The target is a bacterial AbiEi antitoxin C-terminal domain-containing protein.

Target sequence: MSGHLVHLRRGLWAFRDKVEPLALPVYLTDPFPSYVSLQSALYYHDMISQIPAITYAVSIGRTKRHDTPLGVVSVHHVHPSFFFGFETVGKRIAKMATPEKALIDFFYLSPAKSSLFKALPELELPRGFSEKKAYKIINKIRSVRRRNLVKSLFEKTLQMA

Starting minibinder sequence: EIRVTIYIRHKGLTYVLNIVLALRGGKYHLEAILRDEDEVVVYEKHEIHDTLEDVFRALARIASQVKEVIEYLADVEADYKKELQ

Computed backbone of the complex, before any changes:
């Protein structure tokens, strides 16, 4: 029930029943901050129906896959200039991308990786989704080439929704 | 409550570390937030400690972690500038 320690990574242990899955990225990327995004955040916001097999997170720390007894977390690096657009959720330290940022993060991190993009064939925008906020996020992408690509992918998605 | 602001420069980058210590309900509430030049939070800790001795131990650990983050971000910045070119 309680008191079972599990090894999350070098030098990090947790009690199995004290760590919720959405908080795993924050523990695993310490001392670097992170938030849940991509397919995991899209599912959290009911934007896709397919339950992700692993937890997807964004961090200023290194891109890395973490295989732990409590689950697998895929961490994806972004420069600090794109590290925003998330809120604390639940009673603990878990951080979650907003619907708009989850979607733009997805396009930002996967423009050349079609397999990750194909995970959105059934995208639905939630009732409160703001196209205006999404464009503001896109406009913060400093690389002109990356910004234009992400904008194109976003606009294609709007036409199909 | 005690508030300390520390400005840190490293390899051409500037950071602001804000530390807040407050005694609430007999416990020490320690907050440490590191921001970069664009005010992005790149490190944060929120801790509650029973004693001042524990607070000082936490501050030593926080200093070590802030150093680690800042050193890494210098490498991140160098790589990012190459990608923008």
């Amino acid at each position: 029930m309680s008191g079972h320690l599990v090894h999350l990574r070098r030098g990090l242990w947790a009690f199995r029943d004290k760590v919720e899955p959405l908080a795993l990225p924050v523990y695993l990327t310490d001392p670097f901050p992170s938030y849940v995004s991509l397919q995991s955040a899209l599912y959290y916001h009911d934007m896709i129906s397919q339950i992700p097999a692993i937890t997807y997170a964004v961090s200023i720390g290194r891109t890395k896959r973490h295989d732990t007894p409590l689950g697998v977390v895929s961490v994806h690096h972004v420069h600090p200039s794109f590290f925003f657009g998330f809120e604390t959720v639940g009673k603990r330290i878990a951080k979650m991308a907003t619907p708009e940022k989850a979607l733009i993060d997805f396009f930002y991190l996967s423009p050349a990786k079609s397999s990750l993009f194909k995970a959105l064939p059934e995208l639905e925008l939630p009732r409160g989704f703001s196209e205006k906020k999404a464009y503001k996020i896109i406009n913060k992408i400093r690389s002109v080439r990356r910004r234009n690509l992400v904008k194109s992918l976003f606009e294609k998605t709007l036409q199909m929704a | 409550e005690i508030r300390v602001t520390i400005y840190i420069r490293h390899k051409g980058l500037t950071y602001v570390l804000n530390i807040v210590l407050a005694l609430r309900g007999g416990k020490y509430h320690l907050e440490a937030i590191l921001r970069d030049e664009d005010e992005v939070v790149v490190y944060e800790k929120h801790e509650i400690h029973d004693t001042l001795e524990d607070v000082f131990r936490a501050l030593a650990r926080i200093a070590s972690q802030v150093k680690e983050v800042i050193e890494y971000l210098a490498d991140v910045e160098a790589d990012y500038k190459k990608e923008l070119q």

All structures here are computer models, and every effect on binding is predicted from them rather than measured.

Problem. The reference is the best design so far, initially the starting binder. Indicate whether p.Tyr43Pro in its fourth strand, together with p.Leu84Glu in its helix, raises, lowers, or preserves predicted binding.

Solution. Lowers it sharply, so the reference stays. Tyr43 rests against target Pro31, whereas Pro43 meets Pro33. Position 84 trades packing against target Arg142 and Ser143 for a salt bridge to Arg142. The whole binder shifts and finds some new contacts, but its Asp38 loses a salt bridge to Arg142 and its Val40 leaves target Pro80 and Phe83. Proline lacks a backbone NH and may disturb the strand, though this variant cannot separate the swaps.

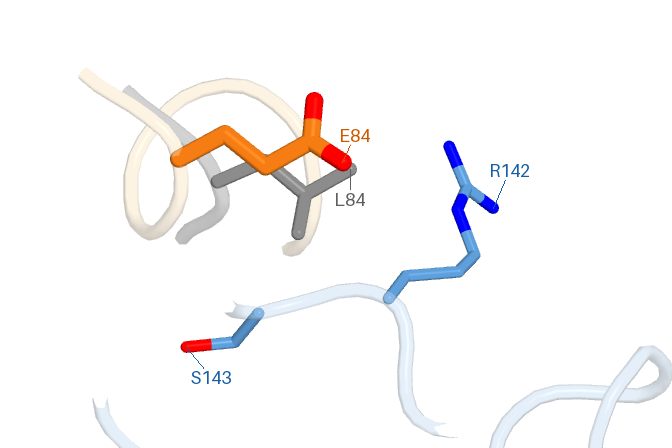
The p.Leu84Glu swap beside target Arg142 and Ser143, with the old side chain gray, the new one orange and target residues blue. The close-ups each come from a single predicted structure, whose polar contacts are dashed; the description keeps to bonds found in a majority of the models.

Problem. What is the expected affinity change for the p.Val69Leu variant, in the binder's helix?

Solution. A large decrease, and the swap is dropped. Val69 sits against target Pro31 and Phe32, but with leucine no reliable bound arrangement emerges. Both side chains are hydrophobic, so the likely difficulty is shape: leucine reaches farther and may crowd a spot that valine already fills.

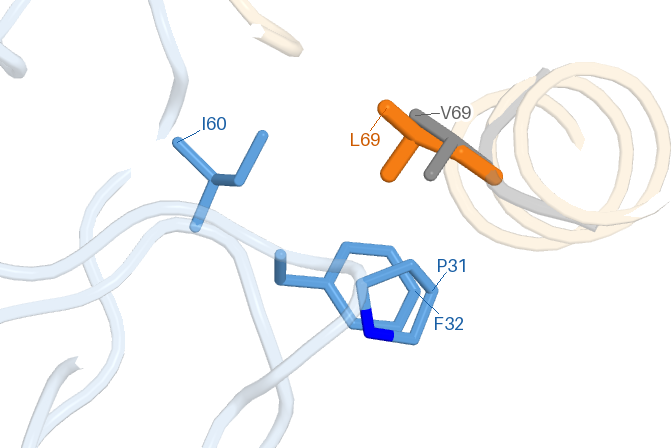
The p.Val69Leu variant overlaid on the reference pose, with target Pro31, Phe32 and Ile60.

Problem. Classify the predicted effect on binding of p.Lys45Met, in the binder's fourth strand, as increased, decreased, or unchanged.

Solution. Greatly decreased; the reference keeps its lysine. Lys45 forms a salt bridge with target Asp30. Methionine is similarly long and flexible but uncharged, and the variant cannot be placed on the target with confidence. This suggests that the positive tip matters.

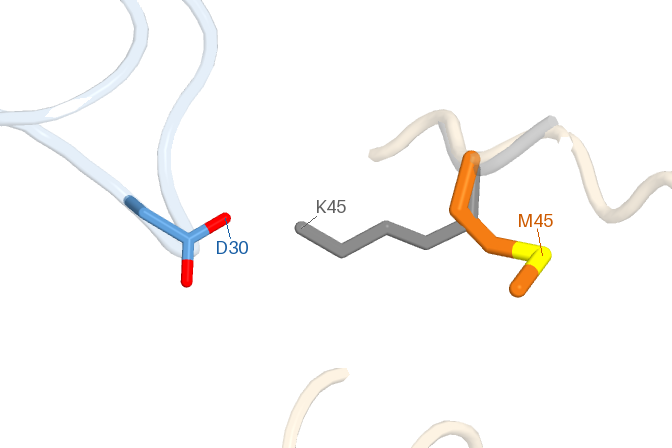
The p.Lys45Met variant overlaid on the reference pose, with target Asp30.

Problem. Predict the direction in which p.Tyr72Glu, in the binder's helix, shifts affinity for the target.

Solution. Downward; affinity likely drops steeply, and the swap is discarded. Tyr72 lies against target Phe32, Gly61 and Arg62 and hydrogen-bonds to the backbone of Ile60 and Arg62. With glutamate, the binding geometry becomes uncertain. A negative charge might seem suited to Arg62, but it apparently cannot replace a broad ring that both packs and donates a hydrogen bond.

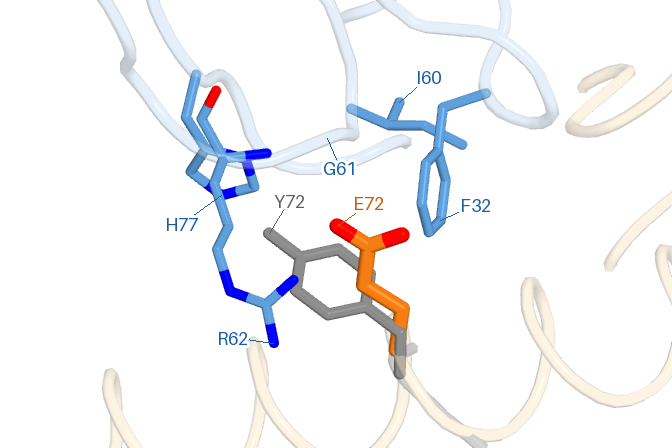
The p.Tyr72Glu variant overlaid on the reference pose, with target Phe32, Ile60, Gly61 and Arg62.

Problem. Is the pair of helix swaps p.Gln65Glu and p.Tyr80Gln predicted to be harmful or helpful?

Solution. Very harmful, apparently, and neither is kept. Binder Gln65 hydrogen-bonds to target Asp30 and touches Pro31, while binder Tyr80 leans on target His79 and Arg142. The variant yields no trustworthy complex. Glutamate would put a negative charge beside Asp30, making repulsion plausible, but the loss of the tyrosine ring could also contribute.

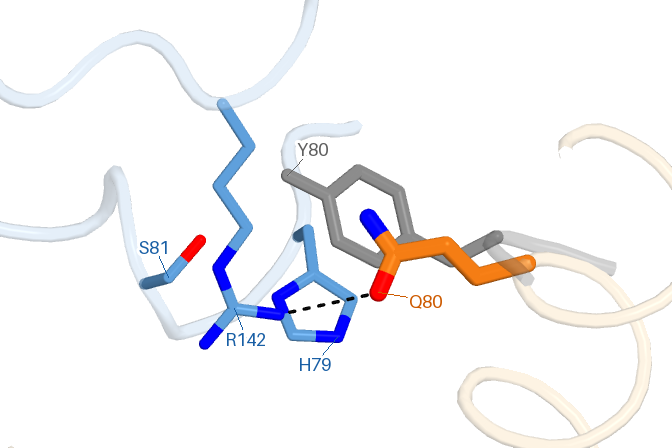
The p.Tyr80Gln swap with target His79, Ser81 and Arg142.

Problem. Indicate whether the strand swap p.Lys45His raises, lowers, or preserves modelled binding.

Solution. Lowers it greatly, leaving the reference in place. Where lysine pairs with target Asp30, histidine leaves the binder without a convincing docked position. It is shorter and mostly uncharged at neutral pH, so it probably offers neither the reach nor the charge for that salt bridge.

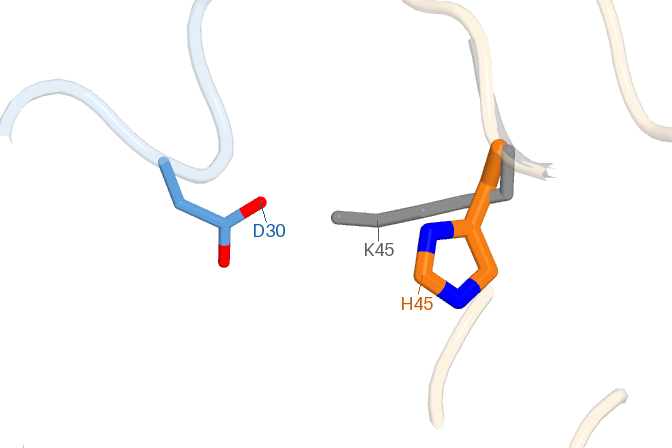
The p.Lys45His variant overlaid on the reference pose, with target Asp30.

Problem. What is the expected affinity change for the p.Val76Leu variant, in the binder's helix?

Solution. A large decrease, so valine stays. Either side chain touches target His77, and the losses appear elsewhere. Binder Leu73 parts from target Ile60, and binder Asp38 and Leu84 both lose hold of Arg142. The longer side chain may act as a wedge, keeping one contact while loosening others.

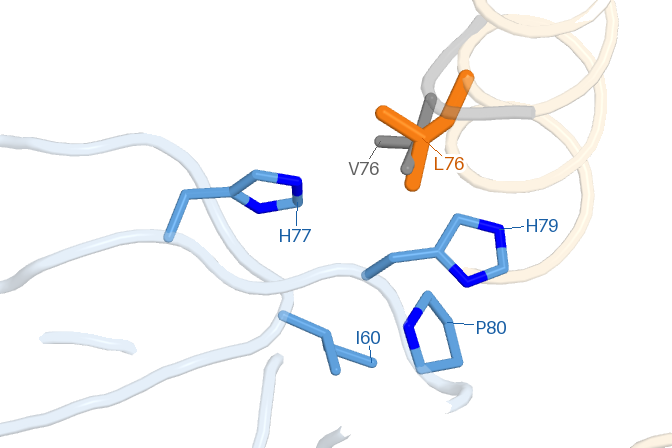
The p.Val76Leu swap with target Ile60, His77, His79 and Pro80.

Problem. Classify the predicted effect of the helix swap p.Tyr72Met on binding as increased, decreased, or unchanged.

Solution. Decreased by a wide margin, and the reference stands. No dependable model of the complex remains to show what replaces tyrosine's contacts with target Phe32 and the stretch from Ile60 to Arg62. Hydrophobicity alone seems insufficient, since methionine has neither a flat ring nor a side-chain hydrogen-bond donor.

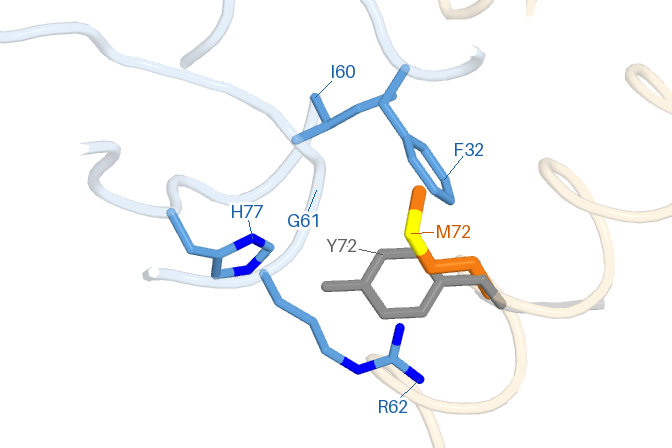
The p.Tyr72Met variant overlaid on the reference pose, with target Phe32, Ile60, Gly61 and Arg62.

Problem. Predict the direction in which the strand swap p.Lys45Arg shifts affinity.

Solution. Downward; affinity likely drops, though less than with methionine or histidine, and lysine is retained. Arginine preserves the salt bridge to target Asp30, but binder Leu73 loses contact with target Ile60. Positive charge appears to sustain the bound arrangement, while arginine's bulkier tip may disturb the fit.

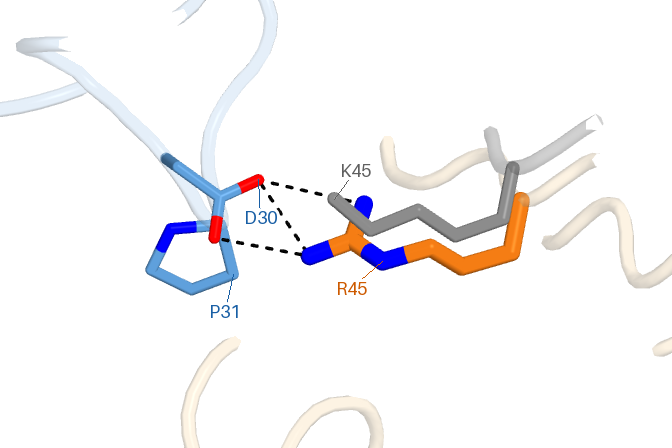
The p.Lys45Arg swap with target Asp30 and Pro31.

Problem. Is p.Val42Thr in the fourth strand, combined with p.Leu73Val in the helix, predicted to be harmful or helpful?

Solution. Strongly harmful, apparently; both are set aside. In the reference, each of these binder residues nestles against target Ile60 and Pro80. Thr42 keeps only Ile60, Val73 scarcely reaches either, and binder Tyr72 loses its hydrogen bond to the Ile60 backbone. One swap adds polarity and the other removes bulk, so either or both could weaken this hydrophobic cluster.

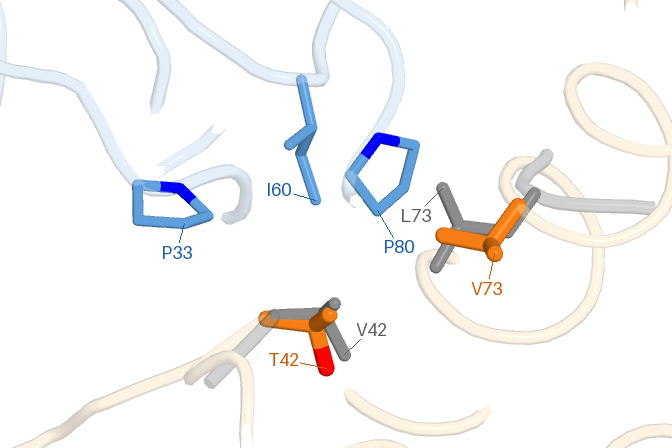
The p.Val42Thr and p.Leu73Val swaps with target Pro33, Ile60 and Pro80.

Problem. Indicate whether the adjacent helix swaps p.Glu71Leu and p.Tyr72Trp raise, lower, or preserve predicted binding.

Solution. They raise it, and this variant becomes the reference. Trp72 covers target Phe32, Gly61 and Arg62 as tyrosine does, keeping the hydrogen bond to the Ile60 backbone but not the one to Arg62. Its larger ring may fill the site better. Position 71 has no lasting contact with the target before or after, yet leucine could affect the binder's own helix, so the gain belongs to the pair.

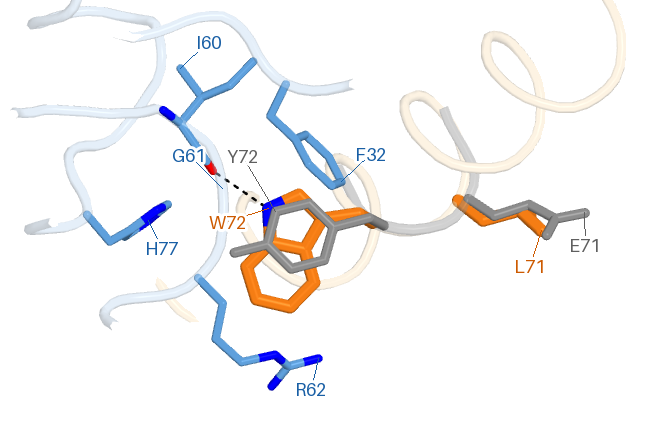
The p.Tyr72Trp and p.Glu71Leu swaps with target Phe32, Ile60, Gly61 and Arg62.

Problem. What is the expected affinity change for the p.Asp36Trp variant, in the binder's third strand?

Solution. An increase, and Trp36 joins Leu71 and Trp72 in the new reference. Asp36 only grazes target Pro80, whereas tryptophan spreads across His79, Pro80 and Ser81. Aromatic rings pack well against proline and histidine, so the gain probably comes from covering surface that the short, charged aspartate leaves unused.

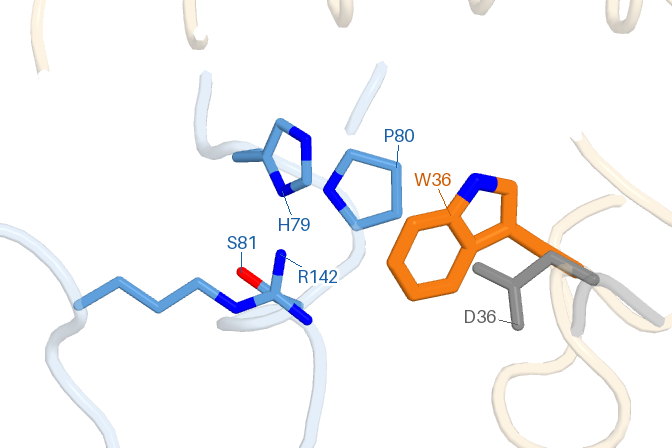
The p.Asp36Trp swap with target His79, Pro80, Ser81 and Arg142.

Problem. Classify the predicted effect of the helix swaps p.Glu68Met and p.Leu84Ala on binding as increased, decreased, or unchanged.

Solution. Essentially unchanged, so neither is adopted. Met68 keeps glutamate's contact with target Pro31 and adds Phe32, while Ala84 gives up leucine's contacts with Arg142 and Ser143. A gain and a loss may cancel, or both may be unimportant.

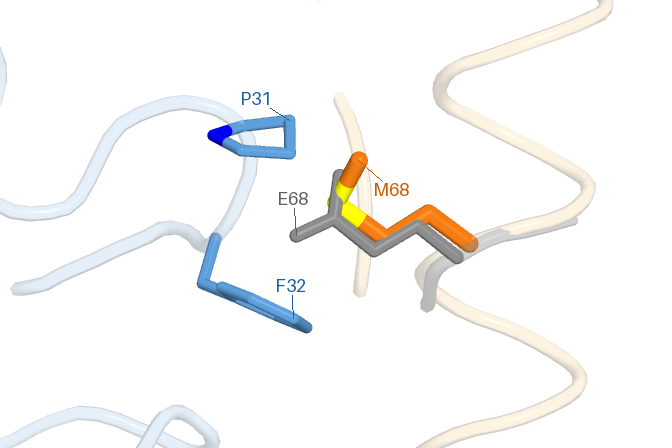
The p.Glu68Met swap with target Pro31 and Phe32.

Problem. Predict the direction in which p.Tyr43Phe in the fourth strand, together with p.Leu84Glu in the helix, shifts affinity.

Solution. Neither direction; affinity is likely about the same, and the reference holds. Phe43 meets target Pro31 just as tyrosine does, suggesting that the hydroxyl is dispensable. Glu84 only brushes target Arg142, losing leucine's packing, and binder Glu68 picks up a contact with target Phe32.

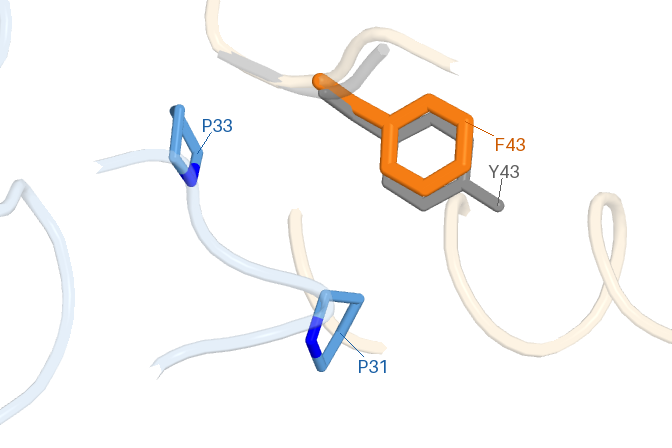
The p.Tyr43Phe swap with target Pro31 and Pro33.

Problem. Is p.Glu77Asp, in the binder's helix, predicted to be harmful or helpful?

Solution. Neither, apparently, and glutamate stays. Both side chains hydrogen-bond to target His79. The site seems to accept a carboxylate on either a longer or a shorter arm.

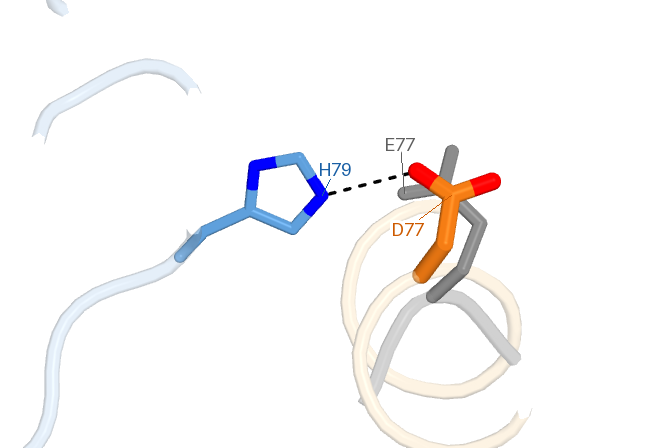
The p.Glu77Asp swap with target His79.

Problem. Indicate whether p.Leu84Glu alone, near the binder's C-terminus, raises, lowers, or preserves modelled binding.

Solution. Roughly preserves it, and the swap is not carried forward. Leucine's packing against target Arg142 and Ser143 gives way to a glancing contact with Arg142, at no evident cost. This points to p.Tyr43Pro as the likelier cause of the first variant's decline, although the reference has changed since then.

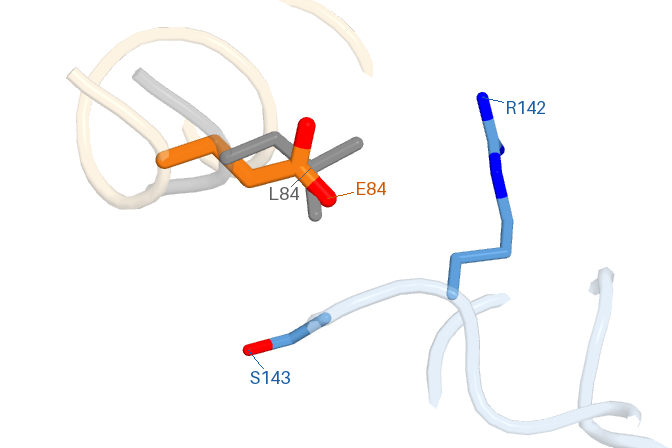
The p.Leu84Glu swap with target Arg142 and Ser143.

Problem. What is the expected affinity change for the p.Tyr80Asn variant, in the binder's helix?

Solution. None to speak of, so the reference remains. Asn80 still touches target His79 but lacks tyrosine's contact with Arg142. The ring seems dispensable here, which casts suspicion on p.Gln65Glu in the earlier pair. That is only an inference, since both the replacement at position 80 and the reference differ.

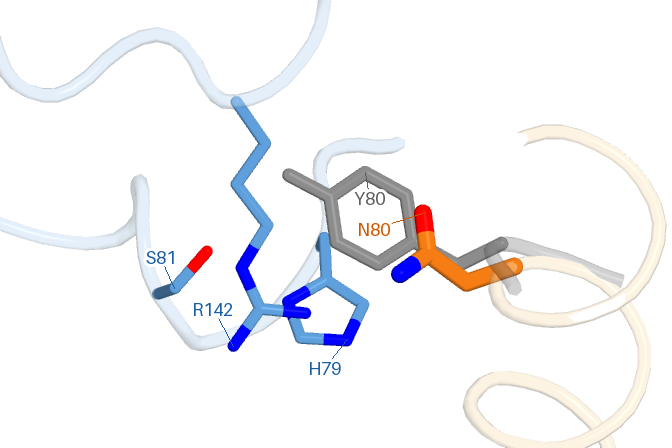
The p.Tyr80Asn swap with target His79, Ser81 and Arg142.

The best design overall carries p.Asp36Trp, p.Glu71Leu and p.Tyr72Trp. Its interface is modelled with confidence, and it is predicted to bind far better than the starting binder.

Final sequence: EIRVTIYIRHKGLTYVLNIVLALRGGKYHLEAILRWEDEVVVYEKHEIHDTLEDVFRALARIASQVKEVILWLADVEADYKKELQ

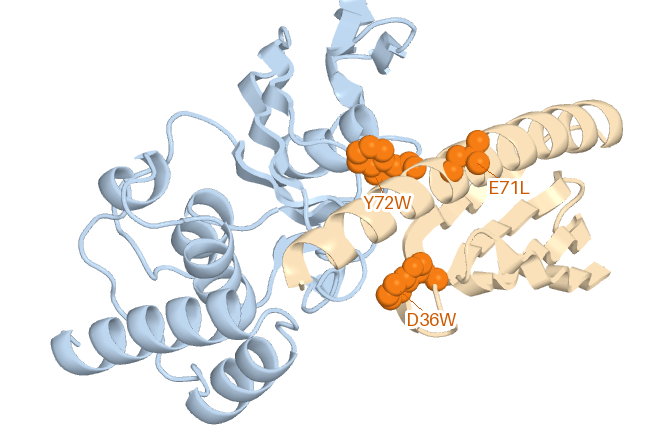
The final complex, with the target pale blue, the binder pale orange and the side chains that differ from the start as orange spheres.

For this target, the predictions favor a large aromatic hydrogen-bond donor at binder position 72, facing target Phe32 and Ile60 through Arg62; tryptophan does best there, in combination with Leu71. They also favor tryptophan at 36 over target His79, Pro80 and Ser81, and lysine at 45 opposite target Asp30. The hydrophobic contacts appear to need a close fit: valine at binder positions 69 and 76, with Val42 and Leu73 kept together against target Ile60. Binder positions 68, 77, 80 and 84 look more forgiving, and either tyrosine or phenylalanine serves at 43.

The predictions argue against losing the ring at 72, replacing Lys45 even with arginine, or enlarging 69 or 76 to leucine. Less certainly, because these swaps appear only in pairs, they also discourage proline at 43 and a negative charge at 65 beside target Asp30.